The target is a 3'-5' exoribonuclease from Pseudomonadota.

Target sequence: MINHRPRAPFKPRYFVDTEFTSFDDCQLISVAIVGEDGREFYGERSDFECALCSDFVCETVLPQLGQFPGRAMPFEALRHELRAWLAQVPTKPKPVLCFDYVGDLHLVEHLIGGPLPKGWKTENVYTRLDNQRLAAYFAEHGHEHHALHDARANCRAFI

Starting binder sequence: VLASTQISRDLGVELQRDPADPRRFRIVLEREDEPPIVMLLMPGSTPEEALDAYRYVVRKRAR

Structure prediction before any mutation:
């Protein structure tokens, strides 16, 4: 069992992960945000163009969709849901959206139609994720290449 | 910037300029006994963005 570690109360971090069709002509498939305070968001974009998916995405990402009832929705509905969720996050102390790939941030910004709400900060945490903790998460839980599990894994791996 | 990572004996990842259009980047996943997977990046991607995408692929495949 992996022990929970305390987090600093003055800089709550929210770890985002996305799944997307490909690096070329990129479309969002799913997005998750996992906060150190226990808040989570997860949604799937139901109207992505399946033909844009790489073989890797078809083999590893698509089979894991549909496991959360009611969380697959068209782009505009997902936009509304994420905007509403972000607005509910307390901005004192200022929340930090953490990503390990800049494309995650770009996909979130495209989804919500603009920059993060006022009061949010961003941080690229690629160098702050412990690979051994990431591997331990997936050895215990599986579900690698699912946005929610990948975001949860990043939260656990952050140092 | 071109980069290369050998994840295992059978699996490697390279960041390259696209031979058809050297202004573009591609990520190539080299697999033993299988055709490589070519992941072309969006036109106009910066070297920094391409490196970020490359590192992401390496991490996703190293697990």
């Amino acid at each position: 069992m992996i022990n929970h570690r305390p987090r600093a109360p003055f800089k709550p971090r929210y770890f985002v992960d996305t799944e997307f069709t490909s690096f070329d002509d990129c479309q969002l498939i799913s997005v998750a945000i996992v906060g150190e305070d226990g808040r989570e968001f997860y949604g799937e974009r139901s109207d992505f163009e399946c033909a844009l998916c790489s073989d890797f995405v078809c083999e590893t990402v698509l089979p894991q969709l549909g496991q959360f009832p009611g969380r697959a929705m068209p782009f505009e509905a997902l936009r509304h849901e994420l905007r509403a969720w972000l607005a509910q996050v307390p901005t004192k102390p200022k929340p930090v959206l953490c990503f390990d790939y800049v494309g995650d941030l770009h996909l979130v910004e495209h989804l919500i139609g603009g920059p993060l709400p006022k009061g949010w900060k961003t941080e690229n945490v690629y160098t702050r994720l412990d690979n051994q903790r990431l591997a331990a998460y997936f050895a215990e839980h599986g579900h690698e290449h699912h946005a929610l599990h990948d975001a949860r894994a990043n939260c656990r791996a952050f140092i | 910037v071109l980069a290369s990572t050998q994840i295992s004996r059978d699996l490697g990842v390279e960041l390259q300029r696209d031979p058809a259009d050297p202004r573009r980047f591609r990520i190539v996943l080299e697999r033993e006994d299988e055709p490589p997977i070519v992941m072309l990046l969006m036109p106009g991607s910066t070297p920094e963005e391409a490196l970020d995408a490359y590192r992401y692929v390496v991490r996703k495949r190293a697990r």

Every structure and outcome here is a computed prediction, not a laboratory measurement.

## Step 1: positions 33, 56 and 60

The binder receives glycine in place of Asp33 in a loop, and histidine in place of Tyr56 and arginine in place of Lys60 in its helix. The starting design has no reliable pose, so the old residues have no assignable contacts.

The predicted interaction gains greatly in strength, and this variant becomes the parent sequence. Arg60 forms salt bridges with the target's Asp100 and Asp150 and hydrogen bonds with its Asn154 and His145. His56 rests against the target's Phe23 and Tyr101, while Gly33 makes no lasting contact. Arginine plausibly suits the acidic site, but the three replacements cannot be credited separately.

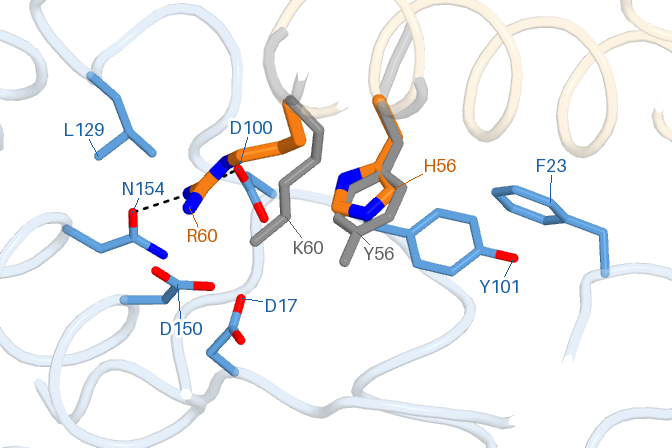
Arginine in place of Lys60 and histidine in place of Tyr56 near the target's Phe23, Asp100, Tyr101 and Asp150, with old side chains gray, new ones orange and target residues blue. Each close-up shows one of several predicted models, with close polar atoms joined by dashes; the text goes by what most predictions agree on, which may be fewer bonds.

## Step 2: position 24

Asparagine goes in place of Arg24, a binder loop residue that forms a salt bridge with the target's Asp24.

The model suggests that this diminishes binding, and the parent sequence stands. Asn24 has no stable contact with the target, probably because the short, neutral amide offers neither the reach nor the charge of arginine.

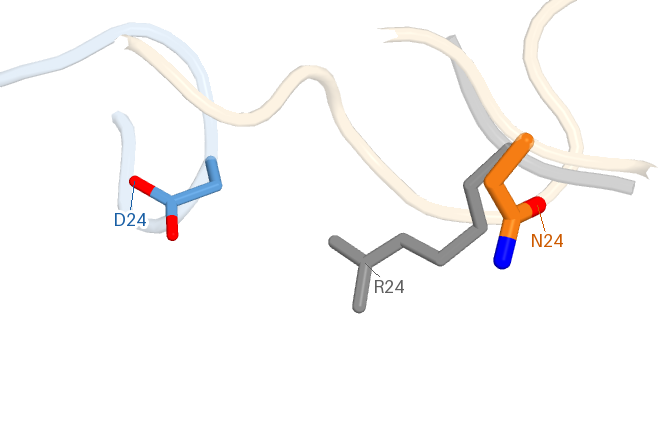
Asparagine in place of the binder's Arg24, with the target's Asp24.

## Step 3: positions 42 and 60

The binder takes lysine in place of both Met42 and Arg60. Met42, in a loop, lies against the target's Asp24, and Arg60 pairs with its Asp100 and Asp150.

The predicted result is a setback, and neither replacement is kept. Lys42 still touches Asp24. Lys60 pairs with the target's Asp17, Glu19 and Asp150 but gives up Asp100 and Asn154, and the binder's Arg59 loses a hydrogen bond to the backbone of target Leu129. Arginine's broad guanidinium group may span this site better, although Lys42 could share the blame.

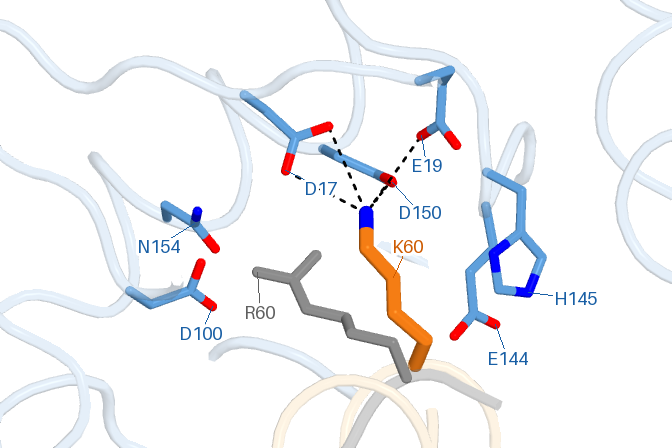
Lysine in place of Arg60, with the target's Asp17, Glu19, Asp100, Asp150 and Asn154.

## Step 4: position 42

Arginine goes in place of Met42, the binder loop residue lying against the target's Asp24.

The variant gains predicted affinity and becomes the parent sequence. Arg42 retains that contact and adds a main-chain hydrogen bond with the backbone of target Phe23, while the binder's Arg60 gains a salt bridge to target Asp17. A positive charge beside Asp24 may help seat the loop, though Arg42 forms no salt bridge itself.

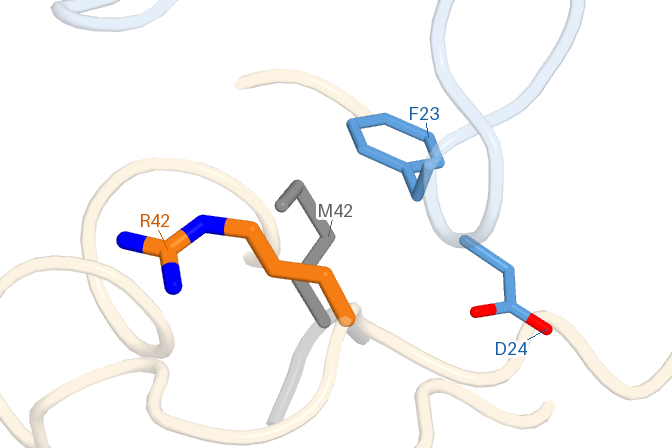
Arginine in place of Met42, with the target's Phe23 and Asp24.

## Step 5: positions 24 and 53

The replacements are lysine in place of the binder's Arg24, which pairs with the target's Asp24, and histidine in place of Ala53, a helix residue set against the target's Phe23.

The modelled interaction loses much of its strength, and the parent sequence stays. The variant has no reliable pose. Histidine may be too bulky where a methyl group meets the ring, but the lysine's effect cannot be separated out.

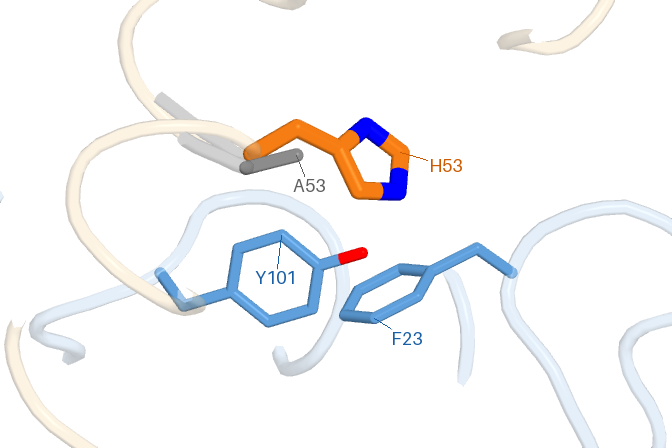
Histidine in place of Ala53, with the target's Phe23 and Tyr101.

## Step 6: positions 40, 57 and 63

The binder takes valine in place of Leu40, leucine in place of Val57 and alanine in place of Arg63. Leu40, in a strand, shares a backbone hydrogen bond with target Asp24. Val57, in the helix, touches target Phe23, and the terminal Arg63 pairs with target Glu144.

According to the model, binding is greatly diminished, and all three are dropped. No dependable pose emerges. Altered packing near Phe23 and the removal of a salt bridge are both possible causes.

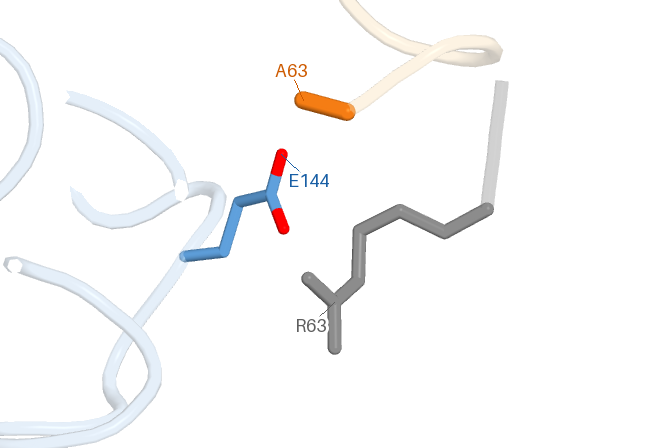
Alanine in place of Arg63 near the target's Glu144, with the variant laid onto the parent sequence's pose.

## Step 7: positions 37 and 56

Glutamate goes in place of Ile37, a binder strand residue with no lasting target contact. Tyrosine returns in place of His56, which now touches only the target's Tyr101.

The prediction is an improvement, and both replacements enter the parent sequence. Tyr56 nestles against the target's Phe20, Phe23 and Tyr101, whereas Glu37 only grazes the target's Phe56. The binder's Arg59 loses a salt bridge to target Asp100. The larger ring probably fills the aromatic cluster better, although a contribution from Glu37 is not excluded.

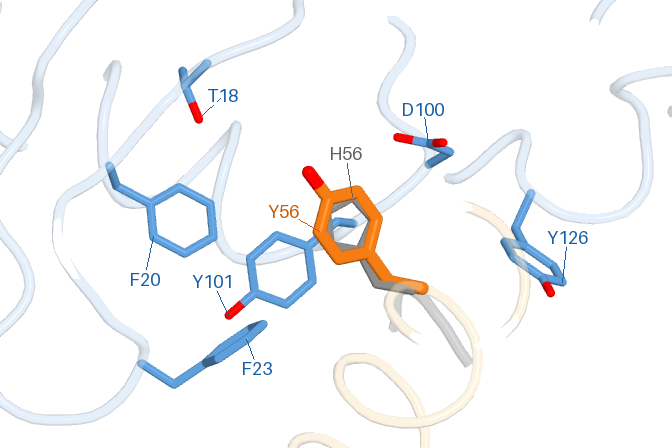
Tyrosine in place of His56, with the target's Phe20, Phe23 and Tyr101.

## Step 8: position 59

Alanine goes in place of Arg59 in the binder's helix. The arginine hydrogen-bonds to the target's Asn131 and to the backbone of its Tyr126 and Leu129, and lies against Tyr126 and Leu134.

The variant loses predicted affinity and is set aside. Ala59 merely brushes Tyr126, and the backbone of the binder's Arg55 loses its hydrogen bond to that residue. The likely cost is the loss of a long side chain bearing several hydrogen-bond donors.

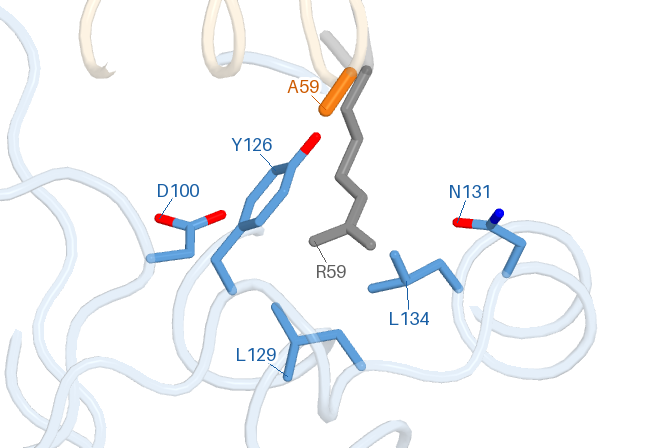
Alanine in place of Arg59, with the target's Tyr126, Leu129, Asn131 and Leu134.

## Step 9: position 59

Tyrosine goes in place of the same Arg59, with its hydrogen bonds to the target's Tyr126, Leu129 and Asn131.

The computed interaction is far weaker than that of the parent sequence, which is retained. Tyr59 lies against Tyr126 but makes none of those bonds, and the binder's Arg55 again loses its backbone bond. Bulk is apparently no substitute for well-placed donors, and a rigid ring may be harder to accommodate than alanine.

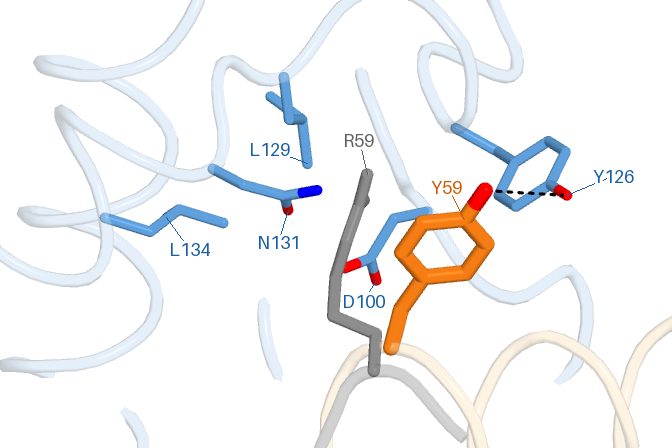
Tyrosine in place of Arg59, with the target's Tyr126, Leu129, Asn131 and Leu134.

## Step 10: position 61

Lysine goes in place of Arg61, a binder helix residue resting on the target's Phe56.

The model indicates that this sharply diminishes binding, so arginine stays. Lys61 also rests on Phe56 and carries the same charge. The contacts do not explain so large a loss.

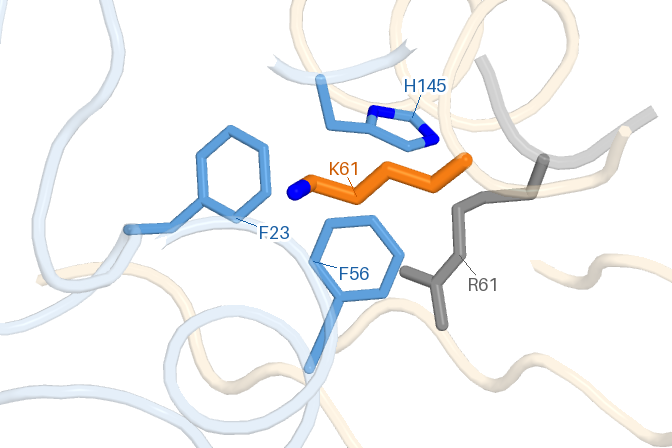
Lysine in place of Arg61, with the target's Phe23, Phe56 and His145.

## Step 11: positions 55 and 59

The binder's helix takes lysine in place of Arg55 and glutamine in place of Arg59. Arg55 hydrogen-bonds to target Asn124 and, through its own backbone, to target Tyr126, which it also lies against. Arg59 bonds to the target's Tyr126, Leu129 and Asn131.

The pair is a predicted setback and is discarded. Both new residues keep only their packing against Tyr126, and the binder's Asp52 loses a hydrogen bond to the backbone of target Val102. The missing Arg59 bonds could account for this, as in steps 8 and 9, though Lys55 may contribute.

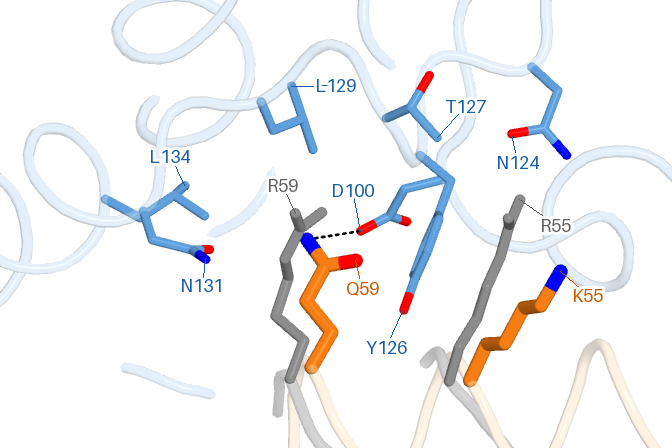
Glutamine in place of Arg59 and lysine in place of Arg55, with the target's Asn124, Tyr126, Leu129 and Asn131.

## Step 12: positions 40, 49 and 52

The binder receives phenylalanine in place of Leu40, histidine in place of Glu49 and leucine in place of Asp52. Leu40 bonds backbone to backbone with target Asp24. In the helix, Glu49 grazes target His106, while Asp52 touches the target's Tyr101 and Val102 and hydrogen-bonds to the latter's backbone.

The variant loses a great deal of predicted affinity, and the parent sequence is unchanged. No reliable pose is found. Leucine's side chain cannot make aspartate's hydrogen bond, but any of the three replacements could be responsible.

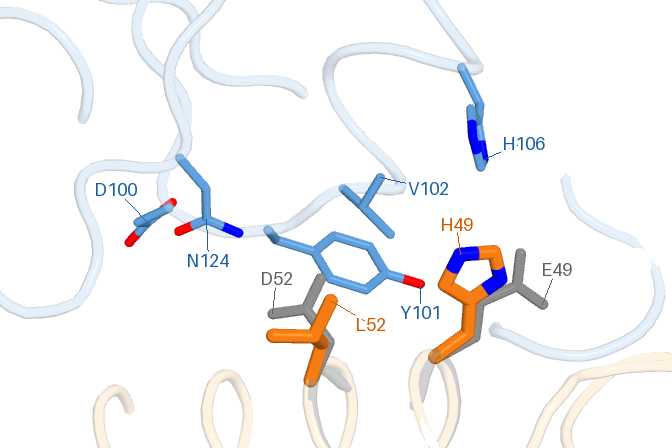
Leucine in place of Asp52 and histidine in place of Glu49 near the target's Tyr101, Val102 and His106, with the variant laid onto the parent sequence's pose.

## Step 13: positions 39, 60 and 63

Leucine goes in place of the binder's Met39, histidine in place of Arg60 and lysine in place of Arg63. Met39, in a strand, touches target Phe23. Arg60 now pairs with the target's Asp17, Glu19, Asp100 and Asp150, and Arg63 no longer holds a stable contact.

The predicted interaction loses strength, and none is carried forward. Leu39 still meets Phe23, Lys63 brushes target Glu144, and the binder's Tyr56 gains contact with Asp100. His60 hydrogen-bonds to Asp100 and target His145 but forms no salt bridges. Being short and mostly neutral, it is the likeliest cause.

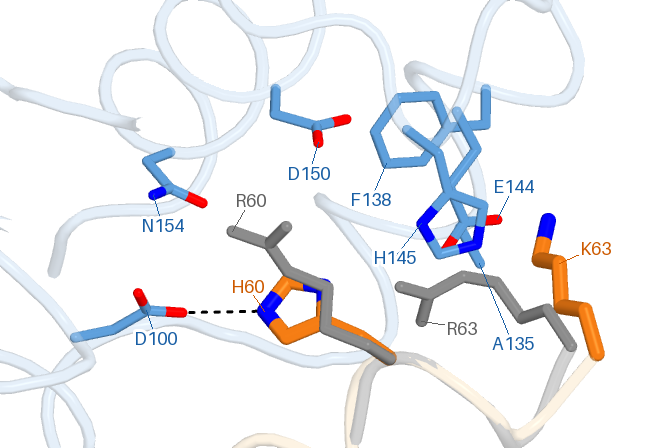
Histidine in place of Arg60 and lysine in place of Arg63, with the target's Asp100, Glu144, His145 and Asp150.

## Step 14: positions 41 and 61

The binder takes alanine in place of Leu41, a loop residue lying against target Phe23, and lysine in place of Arg61, which rests on target Phe56.

Binding is expected to fall steeply, and the parent sequence remains. Lys61 keeps its contact, but Ala41 only skims the target's Phe23 and Asp24. The binder's Arg42 loses both residues, although its Leu40 now packs against Asp24, and its Arg59 loses target Leu129. The loop seems to loosen, yet Lys61 alone gives a large predicted loss, so the cost of Ala41 is unknown.

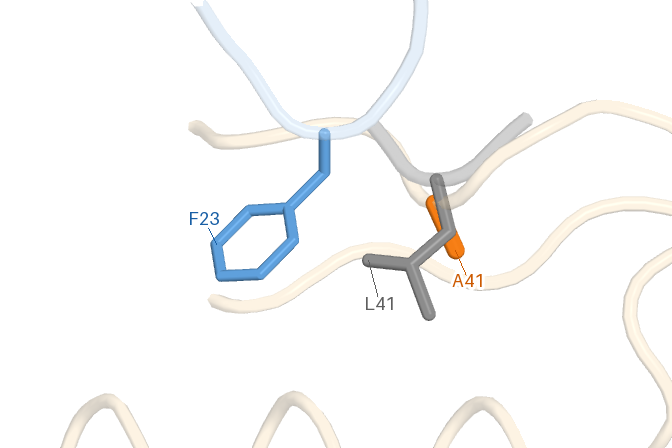
Alanine in place of Leu41, with the target's Phe23.

## Step 15: position 55

Leucine goes in place of the binder's Arg55, which lies along target Tyr126 and hydrogen-bonds to it and to target Asn124.

The predicted change is neutral, and the parent sequence keeps arginine. Leu55 preserves the packing and the backbone bond to Tyr126, while the binder's Asp52 takes up a hydrogen bond to Asn124. Positive charge therefore appears dispensable here.

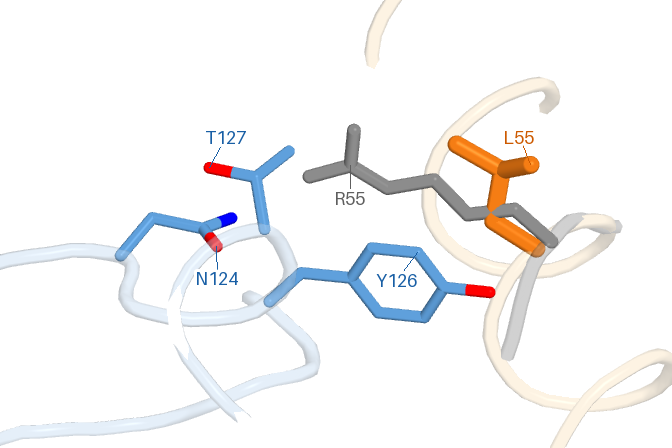
Leucine in place of Arg55, with the target's Asn124, Tyr126 and Thr127.

## Step 16: positions 55 and 61

Glutamate goes in place of the binder's Arg55, the partner of the target's Asn124 and Tyr126, and isoleucine in place of Arg61, which rests on target Phe56.

The variant loses predicted affinity and is not kept. Ile61 still meets Phe56, but Glu55 scarcely reaches Tyr126. The binder's Asp52 and Arg59 lose their bonds to the target backbone at Val102, Tyr126 and Leu129, while new ones join binder Arg59 to target Asp100 and binder Glu37 to target Phe56. Poorer packing on Tyr126 may unsettle the helix, but neither replacement is tested alone.

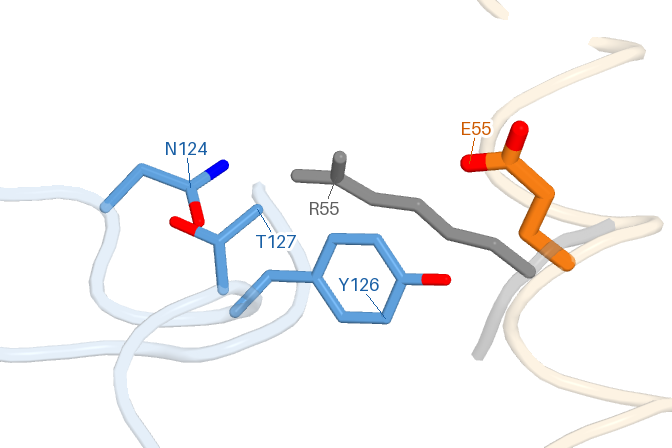
Glutamate in place of Arg55, with the target's Asn124, Tyr126 and Thr127.

## What the target asks of a binder

The best design comes from step 7, with a confidently modelled interface and far stronger predicted binding than the start. It carries Gly33, Glu37, Arg42 and Arg60.

Final binder sequence: VLASTQISRDLGVELQRDPADPRRFRIVLEREGEPPEVMLLRPGSTPEEALDAYRYVVRRRAR

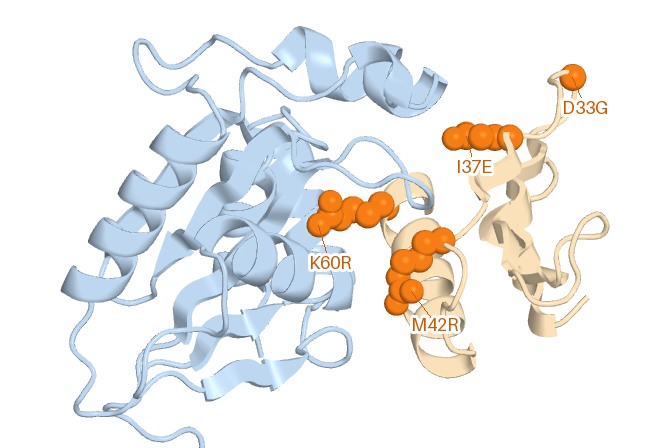
The whole final complex, with the target pale blue, the binder pale orange and the side chains that differ from the start as orange spheres.

The predictions favor three consecutive arginines in the binder's helix. Arg59 donates hydrogen bonds around the target's Tyr126, Leu129 and Asn131. Arg60 engages the acidic cluster of Asp17, Glu19, Asp100 and Asp150. Arg61 rests on target Phe56, where even lysine is costly for unexplained reasons.

The target's Phe20, Phe23 and Tyr101 appear to suit the binder's aromatic Tyr56, with its nonpolar Met39, Leu41, Ala53 and Val57 gathered around Phe23. Near target Asp24, the predictions favor arginine at binder positions 24 and 42, alongside the backbone bond from Leu40. Binder Asp52 supplies a hydrogen bond to target Val102, and position 55 accepts either arginine or leucine against target Tyr126.

The clearest things to avoid are asparagine at binder position 24, alanine or tyrosine at 59, and lysine at 61. Lysine or histidine at 60, glutamate at 55, added bulk at 53 and changes at 40, 41, 52 or 57 are also suspect, though they fare poorly only in combination with other replacements.